# Fitting a minibinder to a mixed surface on a GXWXG protein

The site on this GXWXG protein from Actinomycetes posed a problem of mixed chemistry: leucine, isoleucine and tyrosine side chains lay among charged and polar ones. Burying a nonpolar surface releases water favorably, but burying a polar group is costly unless it finds a new partner. A 68-residue minibinder had to manage both. Every structure and outcome here came from computational prediction, and binding was never measured.

Target sequence: MEYEKAQLRFSELREEPDDVSAEELDEIWAALPTVRVEEIIGQWRGDVFNTGHTLNDQLRLIKWHGKTFVSPKEAKPLVCRDKSGQLYSNTALGKGEASLWMVEFRGETTATMVYDGQPIFDHFKKVDENTLFGIMNGKHIHDEGPFVYFALDRE

Starting binder: MSDDDFTATMTIRISRNAKGKLTVRLEDLTIPDDVSLEQKEAALVHLFDLHQPVVDLVAEINRREAER

Computed backbone of the complex, before any changes:
């Protein structure tokens, strides 16, 4: 798949209300460039792809807003909204916060967020200068099983 | 020190999609506005942990049906 087609399909799949194919998301992932840690510093609004995982439902139910990457040593994976709409870093559900590393995934080295208190890693690739594609990985996640797939928009 | 009683609810919906496979969705979370953030987060952790056996059962049923 060509890079420009991958960008278009990424945008289209974000709007699909259900039945988003993990296989197509993996084809899009393979067509995107890697990204370095210094390129992803900043504040990001997040949204999940509707692949049918209950983790997708969990993120929506807790009003997950996105991620904030302050520095490689200070990453906030679960910035959520409280009942008044105010943003806070949810360290209880995240079991701490996170840090950023260059990690090999699927034969490519790319920026990866590693949770401080649980064996979960979020890998990122660049869709464009203001958009990342993320895949959640971890000790208990199958290499070829269903992953959580998400998008980040730079704020 | 758990003197305050409150109710938190979440719906686990099991349904068949157009392909005849069972799917699971989590919906309709309610937690009272007057409990602390810590109590809300504890309730969420418990509710999310309790749903996992349903996901596992549905996956097994789908697997058995696909093997027929």
């Amino acid at each position: 798949m060509e890079y420009e087609k991958a960008q278009l399909r990424f945008s289209e799949l974000r709007e699909e209300p259900d039945d988003v194919s993990a296989e197509e998301l993996d084809e899009i992932w393979a067509a995107l460039p890697t990204v370095r840690v210094e390129e992803i510093i900043g504040q990001w609004r997040g949204d999940v792809f509707n692949t049918g995982h209950t983790l997708n439902d969990q993120l929506r139910l807790i009003k997950w807003h996105g991620k904030t990457f302050v520095s490689p040593k200070e990453a906030k994976p679960l910035v959520c909204r409280d009942k008044s709409g105010q943003l806070y870093s949810n360290t209880a559900l995240g079991k701490g916060e996170a840090s950023l590393w260059m990690v090999e995934f699927r034969g490519e080295t790319t920026a990866t967020m590693v949770y401080d208190g649980q064996p979960i890693f979020d890998h990122f690739k660049k869709v464009d200068e203001n958009t990342l594609f993320g895949i959640m990985n971890g000790k208990h996640i199958h290499d070829e099983g269903p992953f959580v797939y998400f998008a980040l928009d730079r704020e | 020190m758990s003197d305050d009683d409150f109710t938190a609810t979440m719906t686990i919906r099991i349904s068949r999609n157009a392909k005849g496979k069972l799917t699971v969705r989590l919906e309709d979370l309610t937690i009272p506005d007057d409990v602390s953030l810590e109590q809300k987060e504890a309730a969420l952790v418990h509710l999310f942990d309790l749903h996992q056996p349903v996901v596992d059962l549905v996956a097994e049923i789908n697997r058995r049906e696909a093997e027929r």

In the starting model, the binder's second strand ran from Val24 to Leu29 along the target helix bearing Thr54, Asp57, Gln58 and Leu61. The binder's helix placed Phe48 against target Gln58, Leu61 and Ile62, and reached toward target Tyr88, Asn90, Ala92 and Leu93. Each trial made several substitutions in the binder and was compared with the running best, initially this starting design.

## 1. Positions 26 and 48

Leu26 to Phe and Phe48 to Tyr together were predicted to impair binding severely. Binder Leu26 had rested on target Thr54, Asp57 and Gln58, beside the patch covered by Phe48. A larger ring at 26 may have crowded the helix, or the new hydroxyl at 48 may have lacked a partner, but the variant had no reliable pose to check.

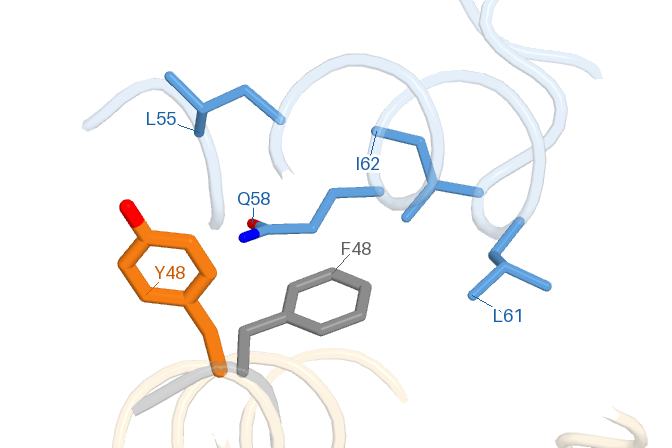
Phe48 to Tyr laid onto the earlier pose near target Gln58, Leu61 and Ile62, with the old side chain gray, the new one orange and target residues blue. In every panel, a dashed line is a polar contact in that particular model; only those that persist from model to model count as bonds in the text.

## 2. Positions 26, 27, 33 and 48

With Leu26 to Ala, Glu27 to Val, Asp33 to Glu and Phe48 to Ser, predicted affinity decreased. Binder Ala26 kept the backbone hydrogen bond to target Asp57 but no longer reached Thr54 or Gln58. Ser48 traded the ring's packing for a hydrogen bond to target Gln58, Val27 made no lasting contact, and Glu33 only grazed target Lys83. The binder shifted, gaining a salt bridge from its Lys21 to target Asp19, which apparently did not repay the lost packing.

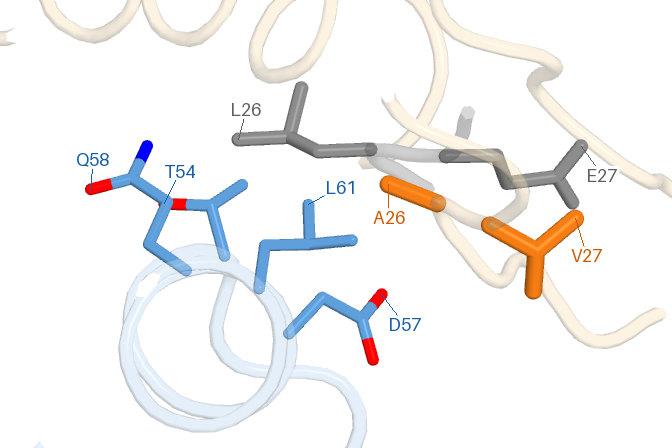
Leu26 to Ala and Glu27 to Val, with target Thr54, Asp57, Gln58 and Leu61.

## 3. Positions 26 and 33

The pairing of Leu26 to Arg with Asp33 to Thr ranked far lower, and no dependable pose emerged. Arginine might seem a natural partner for target Asp57, but binder Arg25 already formed that salt bridge, and target Arg60 was nearby. Added positive charge may have fitted poorly, although the change at 33, whose backbone had bonded to target Lys83, could also have mattered.

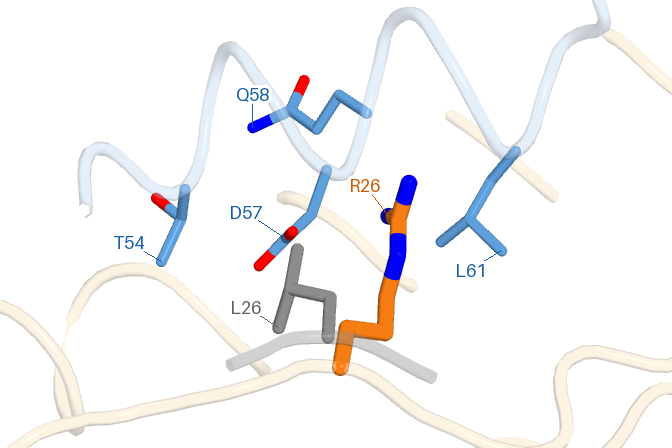
Leu26 to Arg laid onto the earlier pose, beside target Thr54, Asp57 and Gln58.

## 4. Positions 25, 26, 28 and 37

Arg25 to Asn, Leu26 to Val, Asp28 to Ser and Leu37 to Ala were computed to be strongly unfavorable as a set. They removed the charge that paired with target Asp57 and shortened the side chains lying on target Gln58 and Tyr88. With the binder's placement uncertain, these possible costs could not be separated.

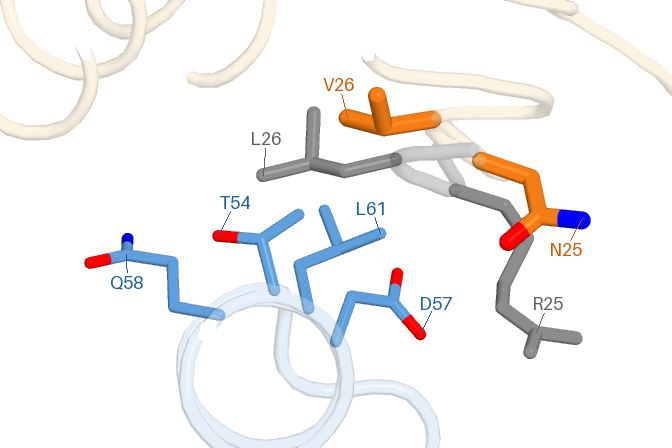
Leu26 to Val and Arg25 to Asn laid onto the earlier pose, near target Thr54, Asp57 and Gln58.

## 5. Positions 26, 28 and 37

The variant carrying Leu26 to Met, Asp28 to Glu and Leu37 to Val ranked lower. Flexible Met26 lay against target Asp57, Gln58 and Leu61, and its backbone bonded to both Asp57 and Arg60. However, it left target Thr54, the shorter Val37 lost target Tyr88, and Glu28 found no stable partner. Those losses may have outweighed the new contacts.

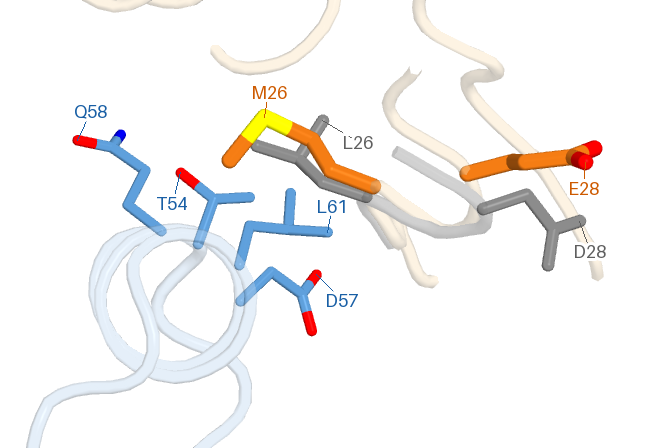
Leu26 to Met and Asp28 to Glu, with target Asp57, Gln58 and Leu61.

## 6. Positions 26, 33 and 37

Combining Leu26 to Phe, Asp33 to Glu and Leu37 to Gln sharply decreased predicted affinity and left the pose unresolved. Phe26 had now fared poorly even with binder Phe48 intact. Still, a polar amide had also replaced the leucine against target Tyr88, so the ring could not be blamed alone.

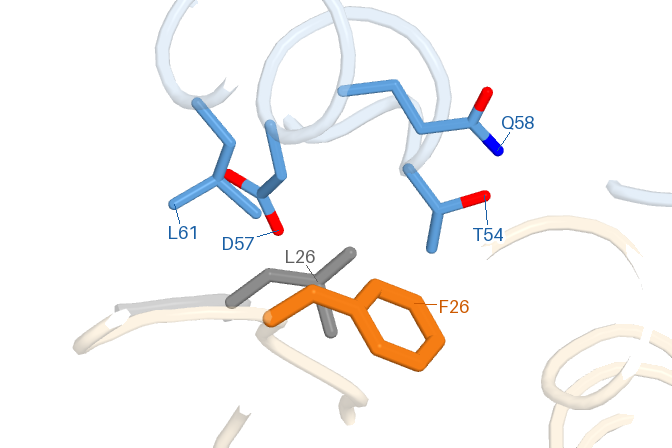
Leu26 to Phe, with target Thr54, Asp57, Gln58 and Leu61.

## 7. Positions 24, 27 and 41

Val24 to Ser, Glu27 to Asp and Glu41 to Asp were predicted to impair binding. Binder Asp41 hydrogen-bonded to target Tyr88 as well as Asn90, but gave up packing on Ala92, while Asp27 had no persistent contact. Target Thr54 was left less covered: Ser24 only brushed it, binder Leu26 moved toward target Leu61, and binder His51 lost its hydrogen bond. Reduced packing plausibly cost more than the polar gain returned.

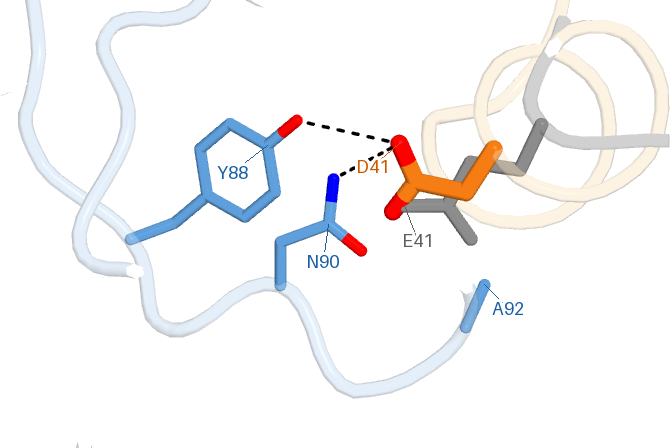
Glu41 to Asp, with target Tyr88, Asn90 and Ala92.

## 8. Positions 26, 27, 44 and 48

Leu26 to Arg, Glu27 to Tyr, Leu44 to Val and Phe48 to Tyr were predicted to be very damaging together. No credible complex was obtained. Besides revisiting Arg26 and Tyr48, the set shortened the side chain that had reached target Ile62 and Leu93, perhaps leaving a gap.

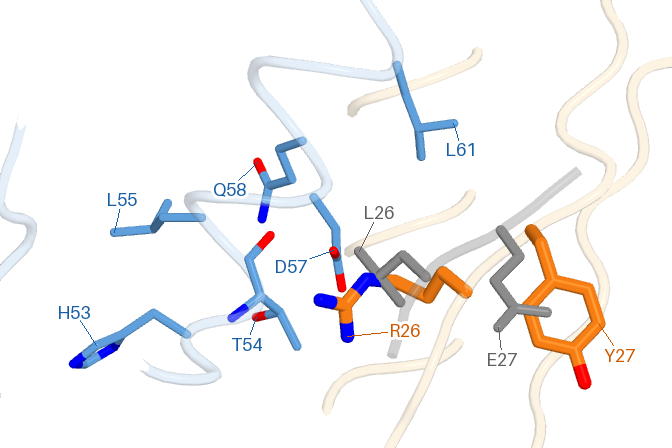
Leu26 to Arg and Glu27 to Tyr laid onto the earlier pose, near target Thr54, Asp57, Gln58 and Leu61.

## 9. Positions 25, 44 and 48

After Arg25 to Ala, Leu44 to Ala and Phe48 to Trp, the design ranked far lower and had no well-defined pose. The alanines could neither form the salt bridge to target Asp57 nor be expected to span Ile62 and Leu93. Tryptophan added nonpolar bulk one turn from position 44, but its shape may not have suited the space.

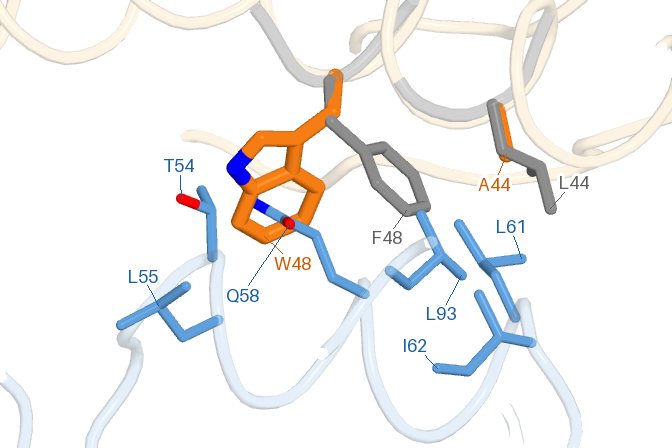
Phe48 to Trp and Leu44 to Ala laid onto the earlier pose, with target Gln58, Leu61, Ile62 and Leu93.

## 10. Positions 40 and 44

Lys40 to Glu with Leu44 to Gln was predicted to improve binding, and this design became the running best. Binder Lys40 had made no lasting contact, whereas Glu40 formed a salt bridge with target Lys83. Gln44 preserved the packing on target Ile62 and Leu93 and added a hydrogen bond to Asn90. Glutamine likely suited this boundary because its methylenes could cover nonpolar surface while its amide reached a polar partner. Binder Asp33 lost its backbone bond to target Lys83, and neither substitution was tested alone.

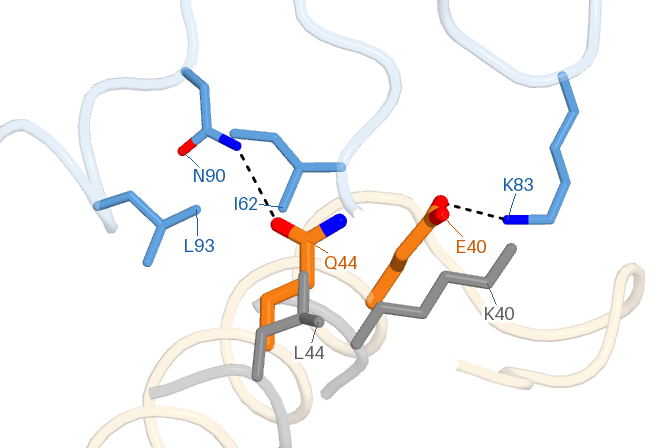
Leu44 to Gln and Lys40 to Glu, with target Ile62, Lys83, Asn90 and Leu93.

## 11. Positions 37 and 48

On this new background, Leu37 to Phe and Phe48 to Asn were computed to be highly unfavorable, yielding no trustworthy pose. Binder Phe48 had been covering target Gln58, Leu61, Ile62 and Leu93, a largely nonpolar patch that a small amide would probably fill poorly. Whether Phe37 could stack on target Tyr88 remained unknown.

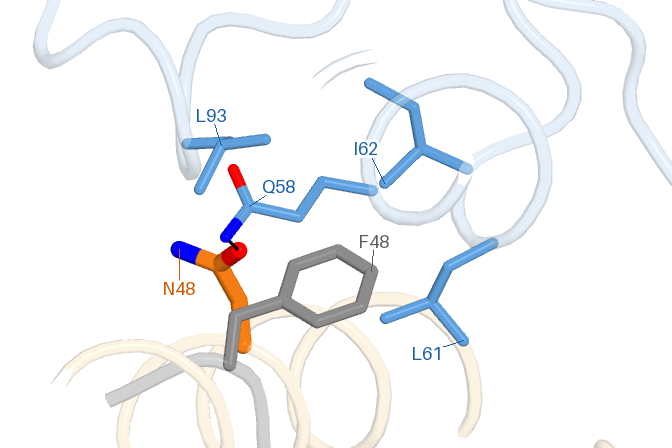
Phe48 to Asn, with target Gln58, Leu61, Ile62 and Leu93.

## 12. Positions 26, 27, 40 and 45

Predicted affinity decreased steeply with Leu26 to Thr, Glu27 to Trp, Glu40 to Asp and Val45 to Phe. The binder could not be placed reliably. Shorter side chains at 26 and 40 might have fallen short of target Gln58 and Lys83, while a ring at 45 might have crowded target Ala92 and Leu93.

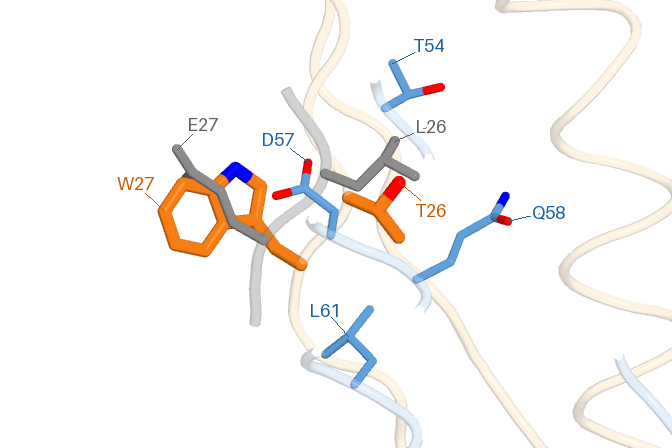
Leu26 to Thr and Glu27 to Trp, near target Thr54, Asp57, Gln58 and Leu61.

## 13. Positions 35, 37, 48 and 63

Val35 to Glu, Leu37 to Ile, Phe48 to Tyr and Arg63 to Gln ranked far below the running best, with the pose again uncertain. Binder Val35 had only skimmed target Lys83, and Arg63 had no regular contact, making the packing residues 37 and 48 likelier causes. Every variant with Tyr48 had fared badly, consistent with a hydroxyl being costly near target Leu61 and Ile62.

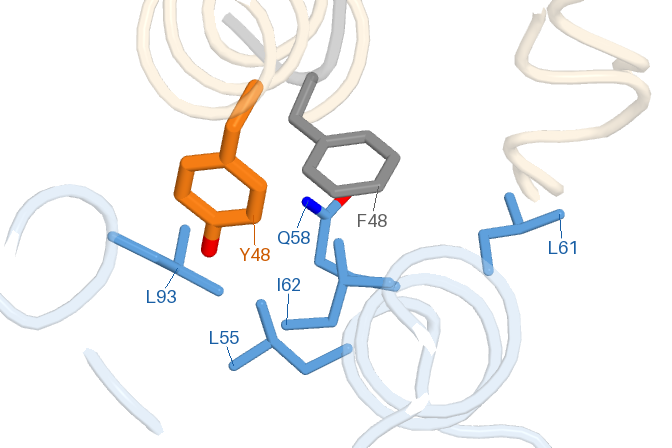
Phe48 to Tyr, with target Gln58, Leu61, Ile62 and Leu93.

## 14. Positions 27, 28, 41 and 57

Glu27 to Leu, Asp28 to Glu, Glu41 to Gln and Leu57 to Arg were predicted to be advantageous, and all were carried forward. Binder Gln41 retained packing on target Asn90 and Ala92, added Tyr88, and hydrogen-bonded to the Ala92 backbone. An amide can donate such a bond and is easier to bury than a carboxylate, which may have helped. Binder Leu27 and Glu28 touched the target only lightly, and binder Arg57 stayed clear. Binder Leu26 gained target Leu61 and a backbone bond to Arg60, although it and His51 lost their contacts with target Thr54.

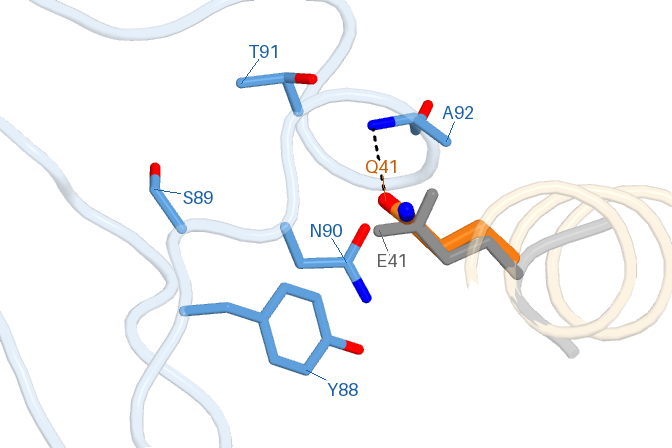
Glu41 to Gln, with target Tyr88, Asn90, Thr91 and Ala92.

## 15. Positions 34, 51 and 59

With Asp34 to Ser, His51 to Gly and Ala59 to Leu, predicted affinity increased, giving a new running best. Binder Leu59 reached target Glu144, which alanine had not, possibly extending the buried surface. Removing His51 sacrificed only a glancing contact with target Gln58, and position 34 remained off the interface. Binder Leu27 gained a backbone bond to target Arg60, while Leu26 lost Leu61. The credit could not be assigned to one substitution.

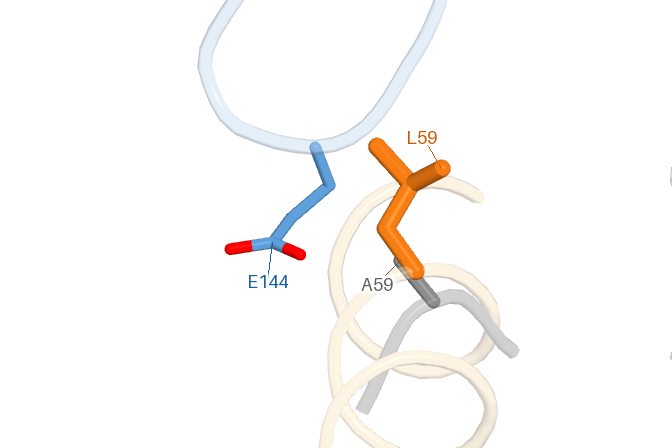
Ala59 to Leu, with target Glu144.

## 16. Positions 14 and 30

Ile14 to Val and Thr30 to Asp were predicted to be tolerated, leaving the rank essentially unchanged. Neither strand position made lasting target contact before or after, which fitted the neutral result. The running best was kept.

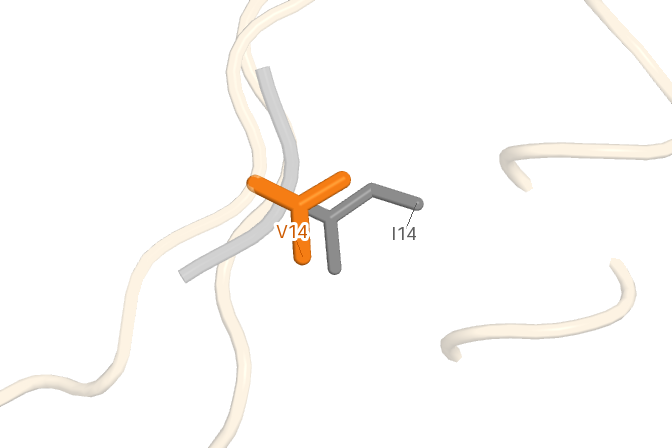
Ile14 to Val, with no target residue close enough to be drawn.

## What the predictions favor

The best design overall came from trial 15 and combined the substitutions of trials 10, 14 and 15. It ranked far above the start, with a confidently predicted interface.

Final binder: MSDDDFTATMTIRISRNAKGKLTVRLLELTIPDSVSLEQEQAAQVHLFDLGQPVVDRVLEINRREAER

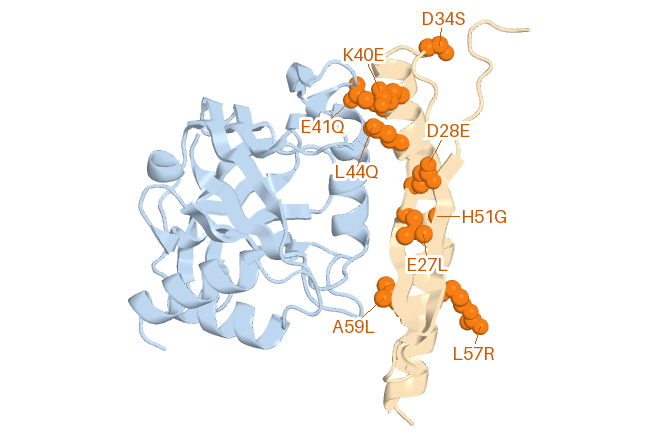
The final complex, with the target pale blue, the binder pale orange and side chains that differ from the start as orange spheres.

The predictions favored keeping binder Phe48 over target Gln58, Leu61, Ile62 and Leu93, with Leu37 on target Tyr88 and Val45 on Ala92 and Leu93. Along the binder strand, they favored Val24 against target Thr54, Arg25 paired with Asp57, Leu29 on Leu61, and leucine at 26, where the backbone bonded to target Asp57 and Arg60.

Near target Asn90, they favored glutamines at binder positions 41 and 44, long enough to pack and able to hydrogen-bond. In the final model, Gln41 bonded to the backbone of target Thr91. Binder Leu59 extended the interface to target Glu144. An acid at 40 was also part of a predicted gain, though the final model held target Lys83 through the backbones of binder Asp33 and Val35 instead.

The changes to avoid, by these predictions, were replacing binder Leu26, Leu37 or Phe48, removing the charge at 25, and shortening 44. Each appeared only in lower-ranked variants, but always with other substitutions, so their individual costs remained inferences.